# Designing a minibinder for a PCP reductase family protein

The target is a PCP reductase family protein from an Omnitrophica bacterium.

Target sequence: MTDSPKVNADFPWDSDAAAKFQEMLRRMPVFARPMAERPVARKAEQLAVAGGQSAVSVRYLIDAFFEVTPFGFHGPMMTDMEAVGLDYRSFGHPRDYTRG

Starting binder: PASLKELKKAFKELVKELKELFKEKGLEEEIDELVSWLRRQFKRIVSFAKKGKDYESGIKKIKGIREGFLEFFKKLKD

Predicted complex (target, then binder):
Amino acid sequence: MTDSPKVNADFPWDSDAAAKFQEMLRRMPVFARPMAERPVARKAEQLAVAGGQSAVSVRYLIDAFFEVTPFGFHGPMMTDMEAVGLDYRSFGHPRDYTRG
Amino acid sequence: PASLKELKKAFKELVKELKELFKEKGLEEEIDELVSWLRRQFKRIVSFAKKGKDYESGIKKIKGIREGFLEFFKKLKD
Repeated sequence: MTDSPKVNADFPWDSDAAAKFQEMLRRMPVFARPMAERPVARKAEQLAVAGGQSAVSVRYLIDAFFEVTPFGFHGPMMTDMEAVGLDYRSFGHPRDYTRG
Repeated sequence: PASLKELKKAFKELVKELKELFKEKGLEEEIDELVSWLRRQFKRIVSFAKKGKDYESGIKKIKGIREGFLEFFKKLKD
């Protein structure tokens, strides 16, 4: 058990999750990337730790994106996830376009 | 029922509003990238609306993007 909930460079990521995270960031406007990269990574690591995991898998990356991303951007986010192969539906996130 | 013409109008108004907001926030140099990104999202929205014959849902997505940028600027302030 870690000393506290934390985000750190030493917490490992599954290689597929890390690669898909970078693909998601590349699809964002450059001016927005700094506001997403660190908060999403931090949340994904926190969720993985809370789930008793030793690494960030795709599931936690997806959950982190949904938690961190403003609701109005969920539509563009989900479309990008589909493009990079992040199967958010299999992890309980339905596609709902009525609000954004 | 909403139409493609109404969806285009909503997008044009969004672009105008966000360009002015970016200028107000000192992000004039980012406006070209903003417009490019908005146009990419609009193409996606139009494609989905045509397939589903549901332009009202497209207008709601335009409004969602506006709300997303308002929240984005709240976070920058913090």

All structures and binding outcomes here are computational predictions, not measurements.

## Round 1

Binder E33 touches target P29, V30 and F31, hydrogen-bonding to the V30 backbone. Binder K61 meets target Y97, E71 meets P70, and F72 meets F31, A32 and M35. Do E33V, K61R, E71G and F72M impair predicted binding?

Prediction: Yes, binding is impaired.

Valine loses the hydrogen bond, glycine leaves target P70, and arginine sits near the like-charged target R95. Any could contribute. Methionine keeps the phenylalanine's contacts.

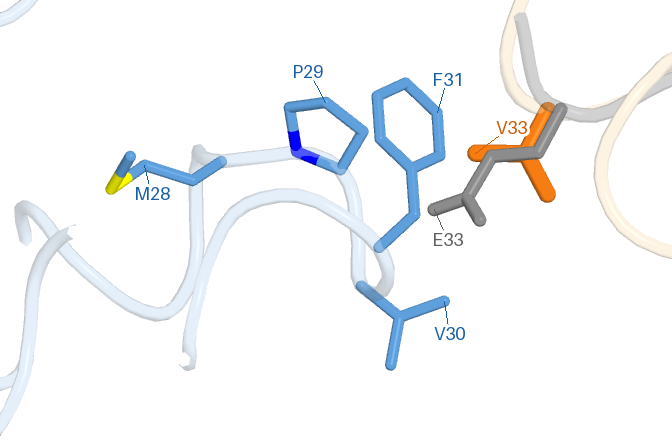
E33V beside target P29, V30 and F31, with the old side chain gray, the new one orange and target residues blue. Only one of the repeated predictions is pictured each time, with dashes for its possible hydrogen bonds; the text counts only contacts that most of the models share.

## Round 2

Binder F48 has no steady target contact, and I65 grazes target G72 and F73. Is F48V with I65Q a predicted gain, loss or neutral?

Prediction: Loss.

The binder shifts, and its R44 loses a salt bridge to target D80. Polar glutamine, grazing target G72, P76 and G100, may suit this largely nonpolar patch poorly.

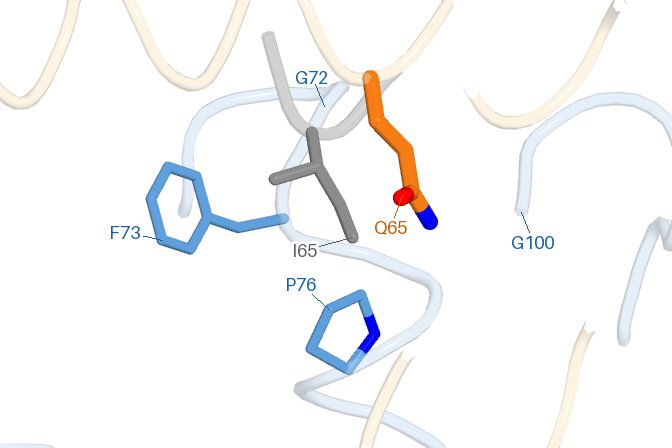
I65Q with target G72, F73, P76 and G100.

## Round 3

Binder Q41 rests on target P76 and E71 on target P70, while F48 lacks a steady partner. Is the Q41E, F48M, E71R variant predicted to bind more strongly than the parent sequence?

Prediction: No, much more weakly.

No reliable complex emerges, so contacts cannot explain the result.

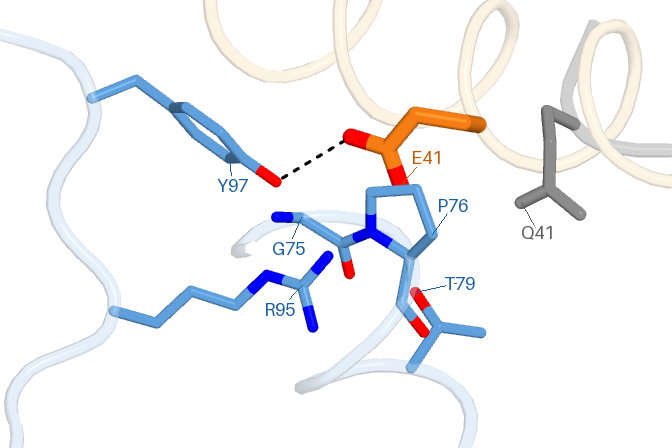
Q41E near target P76 and T79.

## Round 4

Binder E33 hydrogen-bonds to target V30, L34 brushes target F31, and I65 brushes target G72 and F73. Do the predictions justify synthesizing E33K, L34Y, I65V for tighter binding?

Prediction: No, it probably binds far worse.

The binder finds no dependable placement. Lysine cannot accept a hydrogen bond as glutamate can, and tyrosine may crowd target F31, but both explanations are conjecture.

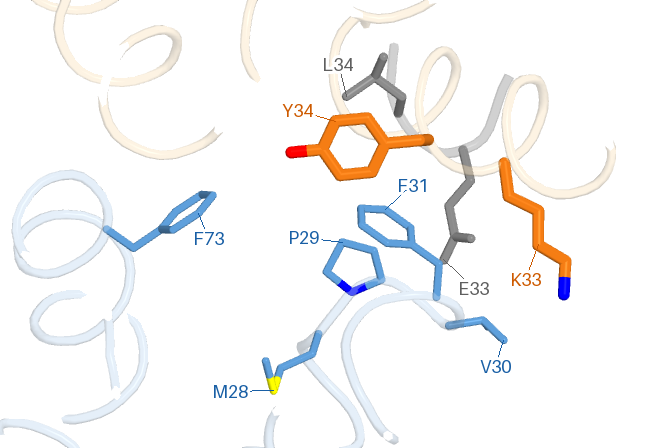
E33K and L34Y near target P29, V30 and F31.

## Round 5

Binder E30 touches target F31, F48 has no steady contact, G68 skims target P70, G72 and F73, and F72 covers target F31, A32 and M35. What is expected from E30H, F48M, G68A and F72M?

Prediction: Probably improved binding. This becomes the parent sequence.

Alanine packs against all three residues that glycine skimmed, plausibly filling a gap while steadying the third helix. Histidine keeps target F31, and binder M72 retains only target M35. The gain comes despite losing binder R44's salt bridge, and no change is isolated.

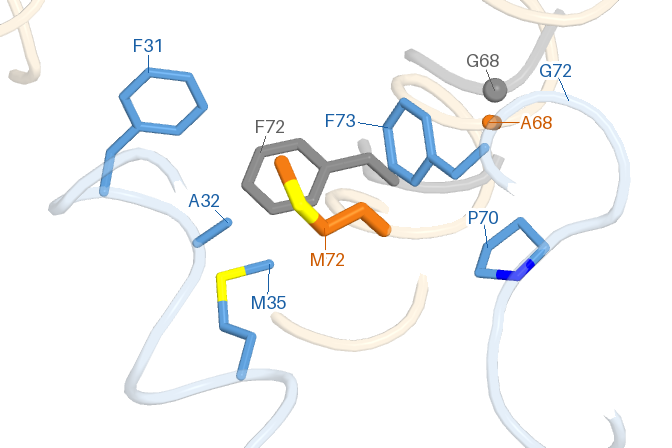
F72M and G68A with target F31, M35, P70, G72 and F73.

## Round 6

Binder K53 lies in a loop without steady target contact, and G64 grazes target G72. Do K53R and G64D make predicted binding stronger or weaker?

Prediction: Stronger. Both changes carry forward.

Aspartate reaches target F71, while arginine gains no partner and binder A68 leaves target P70. Replacing another helical glycine with a contacting side chain may be what helps.

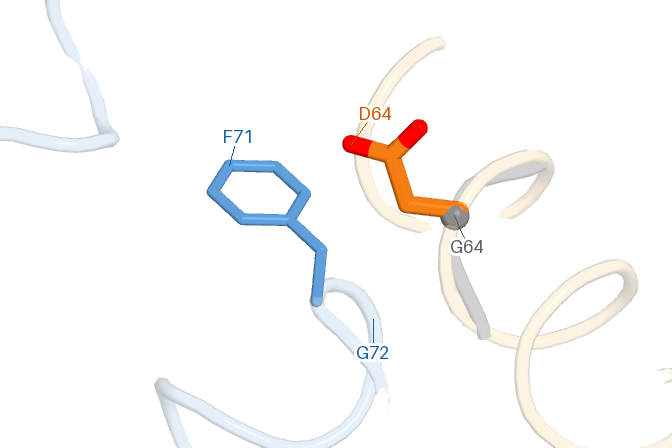
G64D with target F71 and G72.

## Round 7

Binder E33 hydrogen-bonds to target V30, and A68 sits against target G72 and F73. Do E33L and A68G impair predicted binding?

Prediction: Yes, it weakens.

Leucine still touches target P29 and F31 but cannot form the hydrogen bond, and glycine makes only glancing contact. Both losses probably matter.

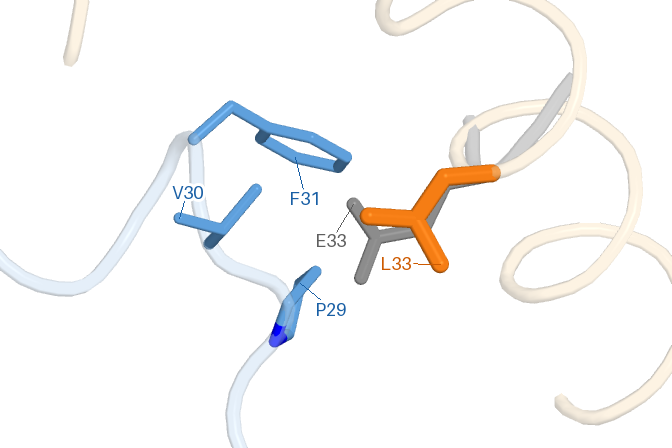
E33L with target P29, V30 and F31.

## Round 8

Binder F22 and F69 both meet target F31. Binder F69 also meets target F73, which I65 grazes. Is F22L, I65V, F69L a predicted gain, loss or neutral?

Prediction: A large loss.

Neither leucine holds target F31, and valine adds nothing. Binder M72 and F73 move against that ring but apparently cannot replace the lost aromatic packing.

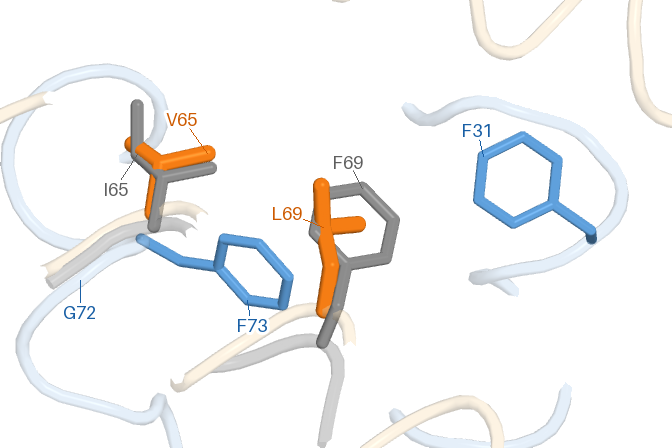
F69L and I65V with target F31, G72 and F73.

## Round 9

Binder K61 brushes target Y97, and A68 nestles against target G72 and F73. Is the K61F, A68L variant predicted to outbind the parent sequence?

Prediction: No, it is much weaker.

No convincing complex forms. Leucine may be too large for a spot so close to the target backbone, though K61F could also contribute.

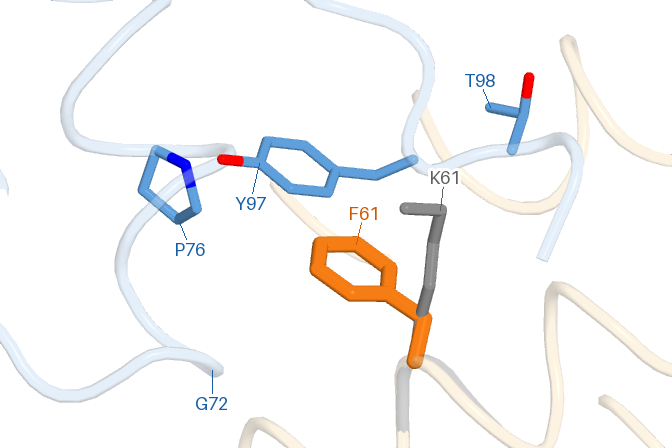
K61F, overlaid on the earlier design's pose, near target G72, P76, Y97 and T98.

## Round 10

Binder F11 has no steady target contact, I65 skims target G72 and F73, and E71 touches target P70. Do the predictions make F11H, I65L, E71I worth synthesizing?

Prediction: Yes, it likely binds more tightly. This is the new parent sequence.

Leucine packs on target F73, isoleucine offers target P70 a nonpolar partner, and binder M48 reaches target G100. Histidine stays out of contact. Better hydrophobic fit is the likely reason.

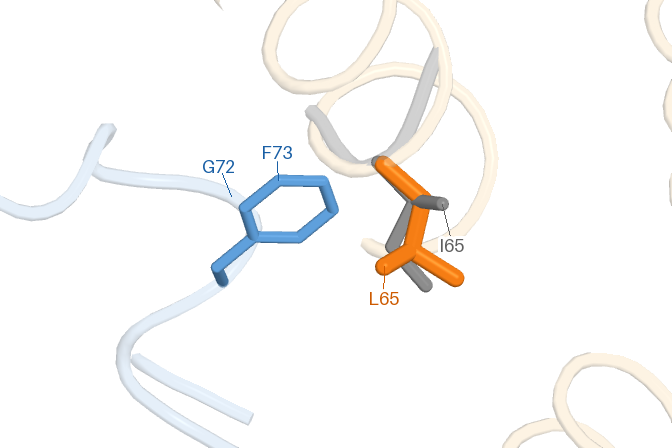
I65L with target G72 and F73.

## Round 11

Binder S57 now touches target Y97, and D64 touches target F71. What is expected from S57L and D64W?

Prediction: Probably unchanged binding. The parent sequence stays.

Tryptophan keeps target F71 and adds T98 and R99, while leucine trades target Y97 for T98. Binder M48 and K61 lose target G100, so gains and losses may cancel.

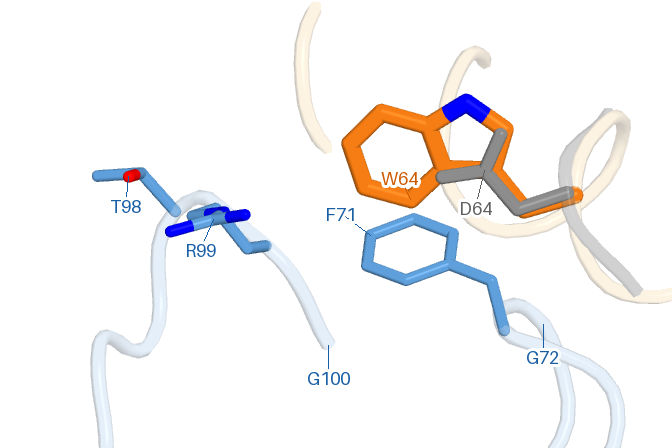
D64W with target F71, T98 and R99.

## Round 12

Binder Q41 meets target P76, S57 meets Y97, A68 meets G72 and F73, and M72 now spans F31, A32, M35 and F73. Do Q41M, S57Y, A68L and M72L make predicted binding stronger or weaker?

Prediction: Far weaker.

The binder's placement is uncertain. A second failure involving A68L hints at crowding, but three other changes cloud the cause.

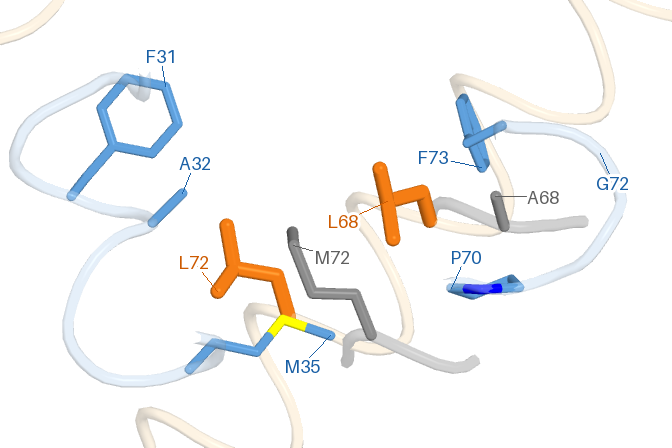
M72L and A68L near target F31, M35, G72 and F73.

## Round 13

Binder K60 grazes target F71, and L65 lies against target F73. Do K60R and L65Y impair predicted binding?

Prediction: Yes, binding suffers.

Tyrosine trades target F73 for G72 and P76, and arginine makes no steady contact. Binder M48 and K61 lose target G100, and K61 loses a hydrogen bond to the target Y97 backbone. The bulky ring may displace these neighbors.

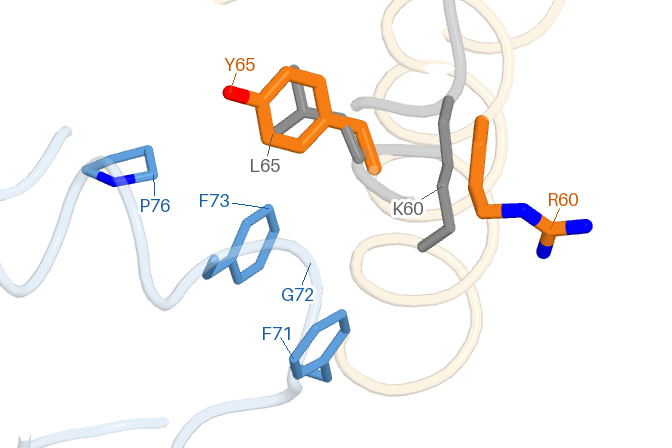
L65Y and K60R with target F71, G72, F73 and P76.

## Round 14

Binder W37 covers target P29, F73 and P76, while binder F69 and M72 each bridge target F31 and F73. Is W37I, F69G, M72L a predicted gain, loss or neutral?

Prediction: A large loss.

Isoleucine and leucine both lose target F73, and glycine merely grazes it. The hydrogen bonds from binder E33 to target V30 and binder K75 to target V68 also vanish. Removing two large rings probably hollows out the interface.

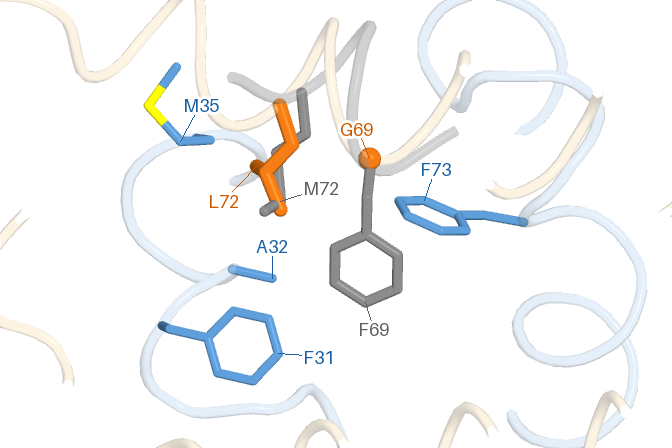
M72L and F69G with target F31, A32, M35 and F73.

## Round 15

Binder F22 touches target F31, and E33 contacts target P29, V30 and F31. Is the F22L, E33S variant predicted to bind more strongly than the parent sequence?

Prediction: No, more weakly.

Leucine keeps target F31 this time, but serine loses all steady contact, probably because it is too short. Binder K75 also loses its hydrogen bond.

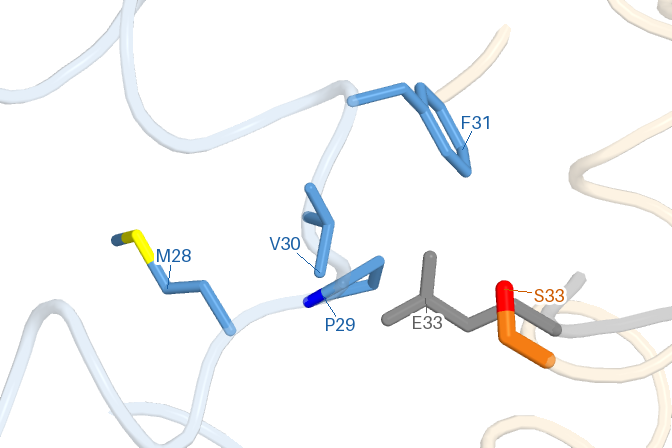
E33S with target P29, V30 and F31.

## Round 16

Binder L34 and F69 touch target F31, Q41 touches target P76, and K75 hydrogen-bonds to the target V68 backbone. Do the predictions support synthesizing L34K, Q41Y, F69V, K75M?

Prediction: No, it probably binds far worse.

No trustworthy complex emerges. Placing charge beside target F31, shrinking binder F69 and removing a hydrogen-bond donor are all possible causes.

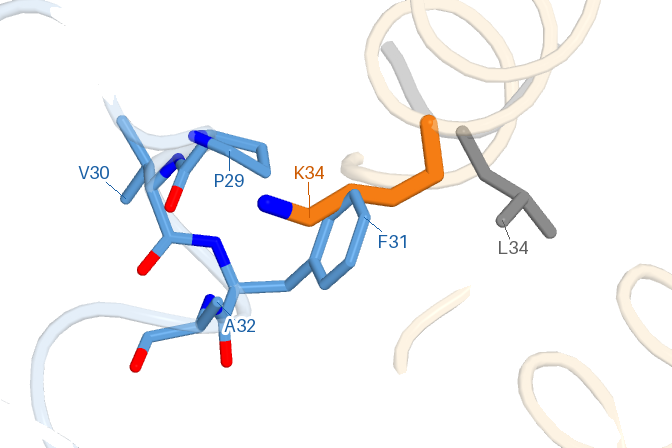
L34K, overlaid on the earlier design's pose, near target V30, F31 and A32.

## What the predictions favor

The best design comes from round 10 and is predicted to bind far better than the start. It carries F11H, E30H, F48M, K53R, G64D, I65L, G68A, E71I and F72M.

Final binder: PASLKELKKAHKELVKELKELFKEKGLEEHIDELVSWLRRQFKRIVSMAKKGRDYESGIKKIKDLREAFLIMFKKLKD

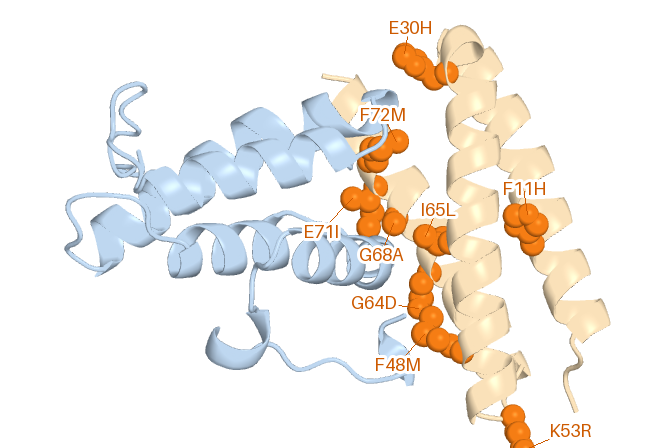
The final complex, with the target pale blue, the binder pale orange and changed side chains as orange spheres.

The predictions favor close, largely hydrophobic packing around target F31 and F73. Binder F22, H30 and L34 meet the first ring, W37 and L65 meet the second, and F69 and M72 bridge both. Keep the aromatics at binder positions 22, 37 and 69, a small alanine at 68, leucine at 65 and isoleucine at 71, against target P70.

Around this core, binder E33, K61 and K75 hydrogen-bond to the target backbone at V30, Y97 and V68. Binder position 64 reaches target F71 with either aspartate or tryptophan.

Avoid replacing binder E33 or Q41, shrinking F69, or enlarging A68, since every such variant is predicted to bind worse. Changes always come in groups here, so each preference remains an inference.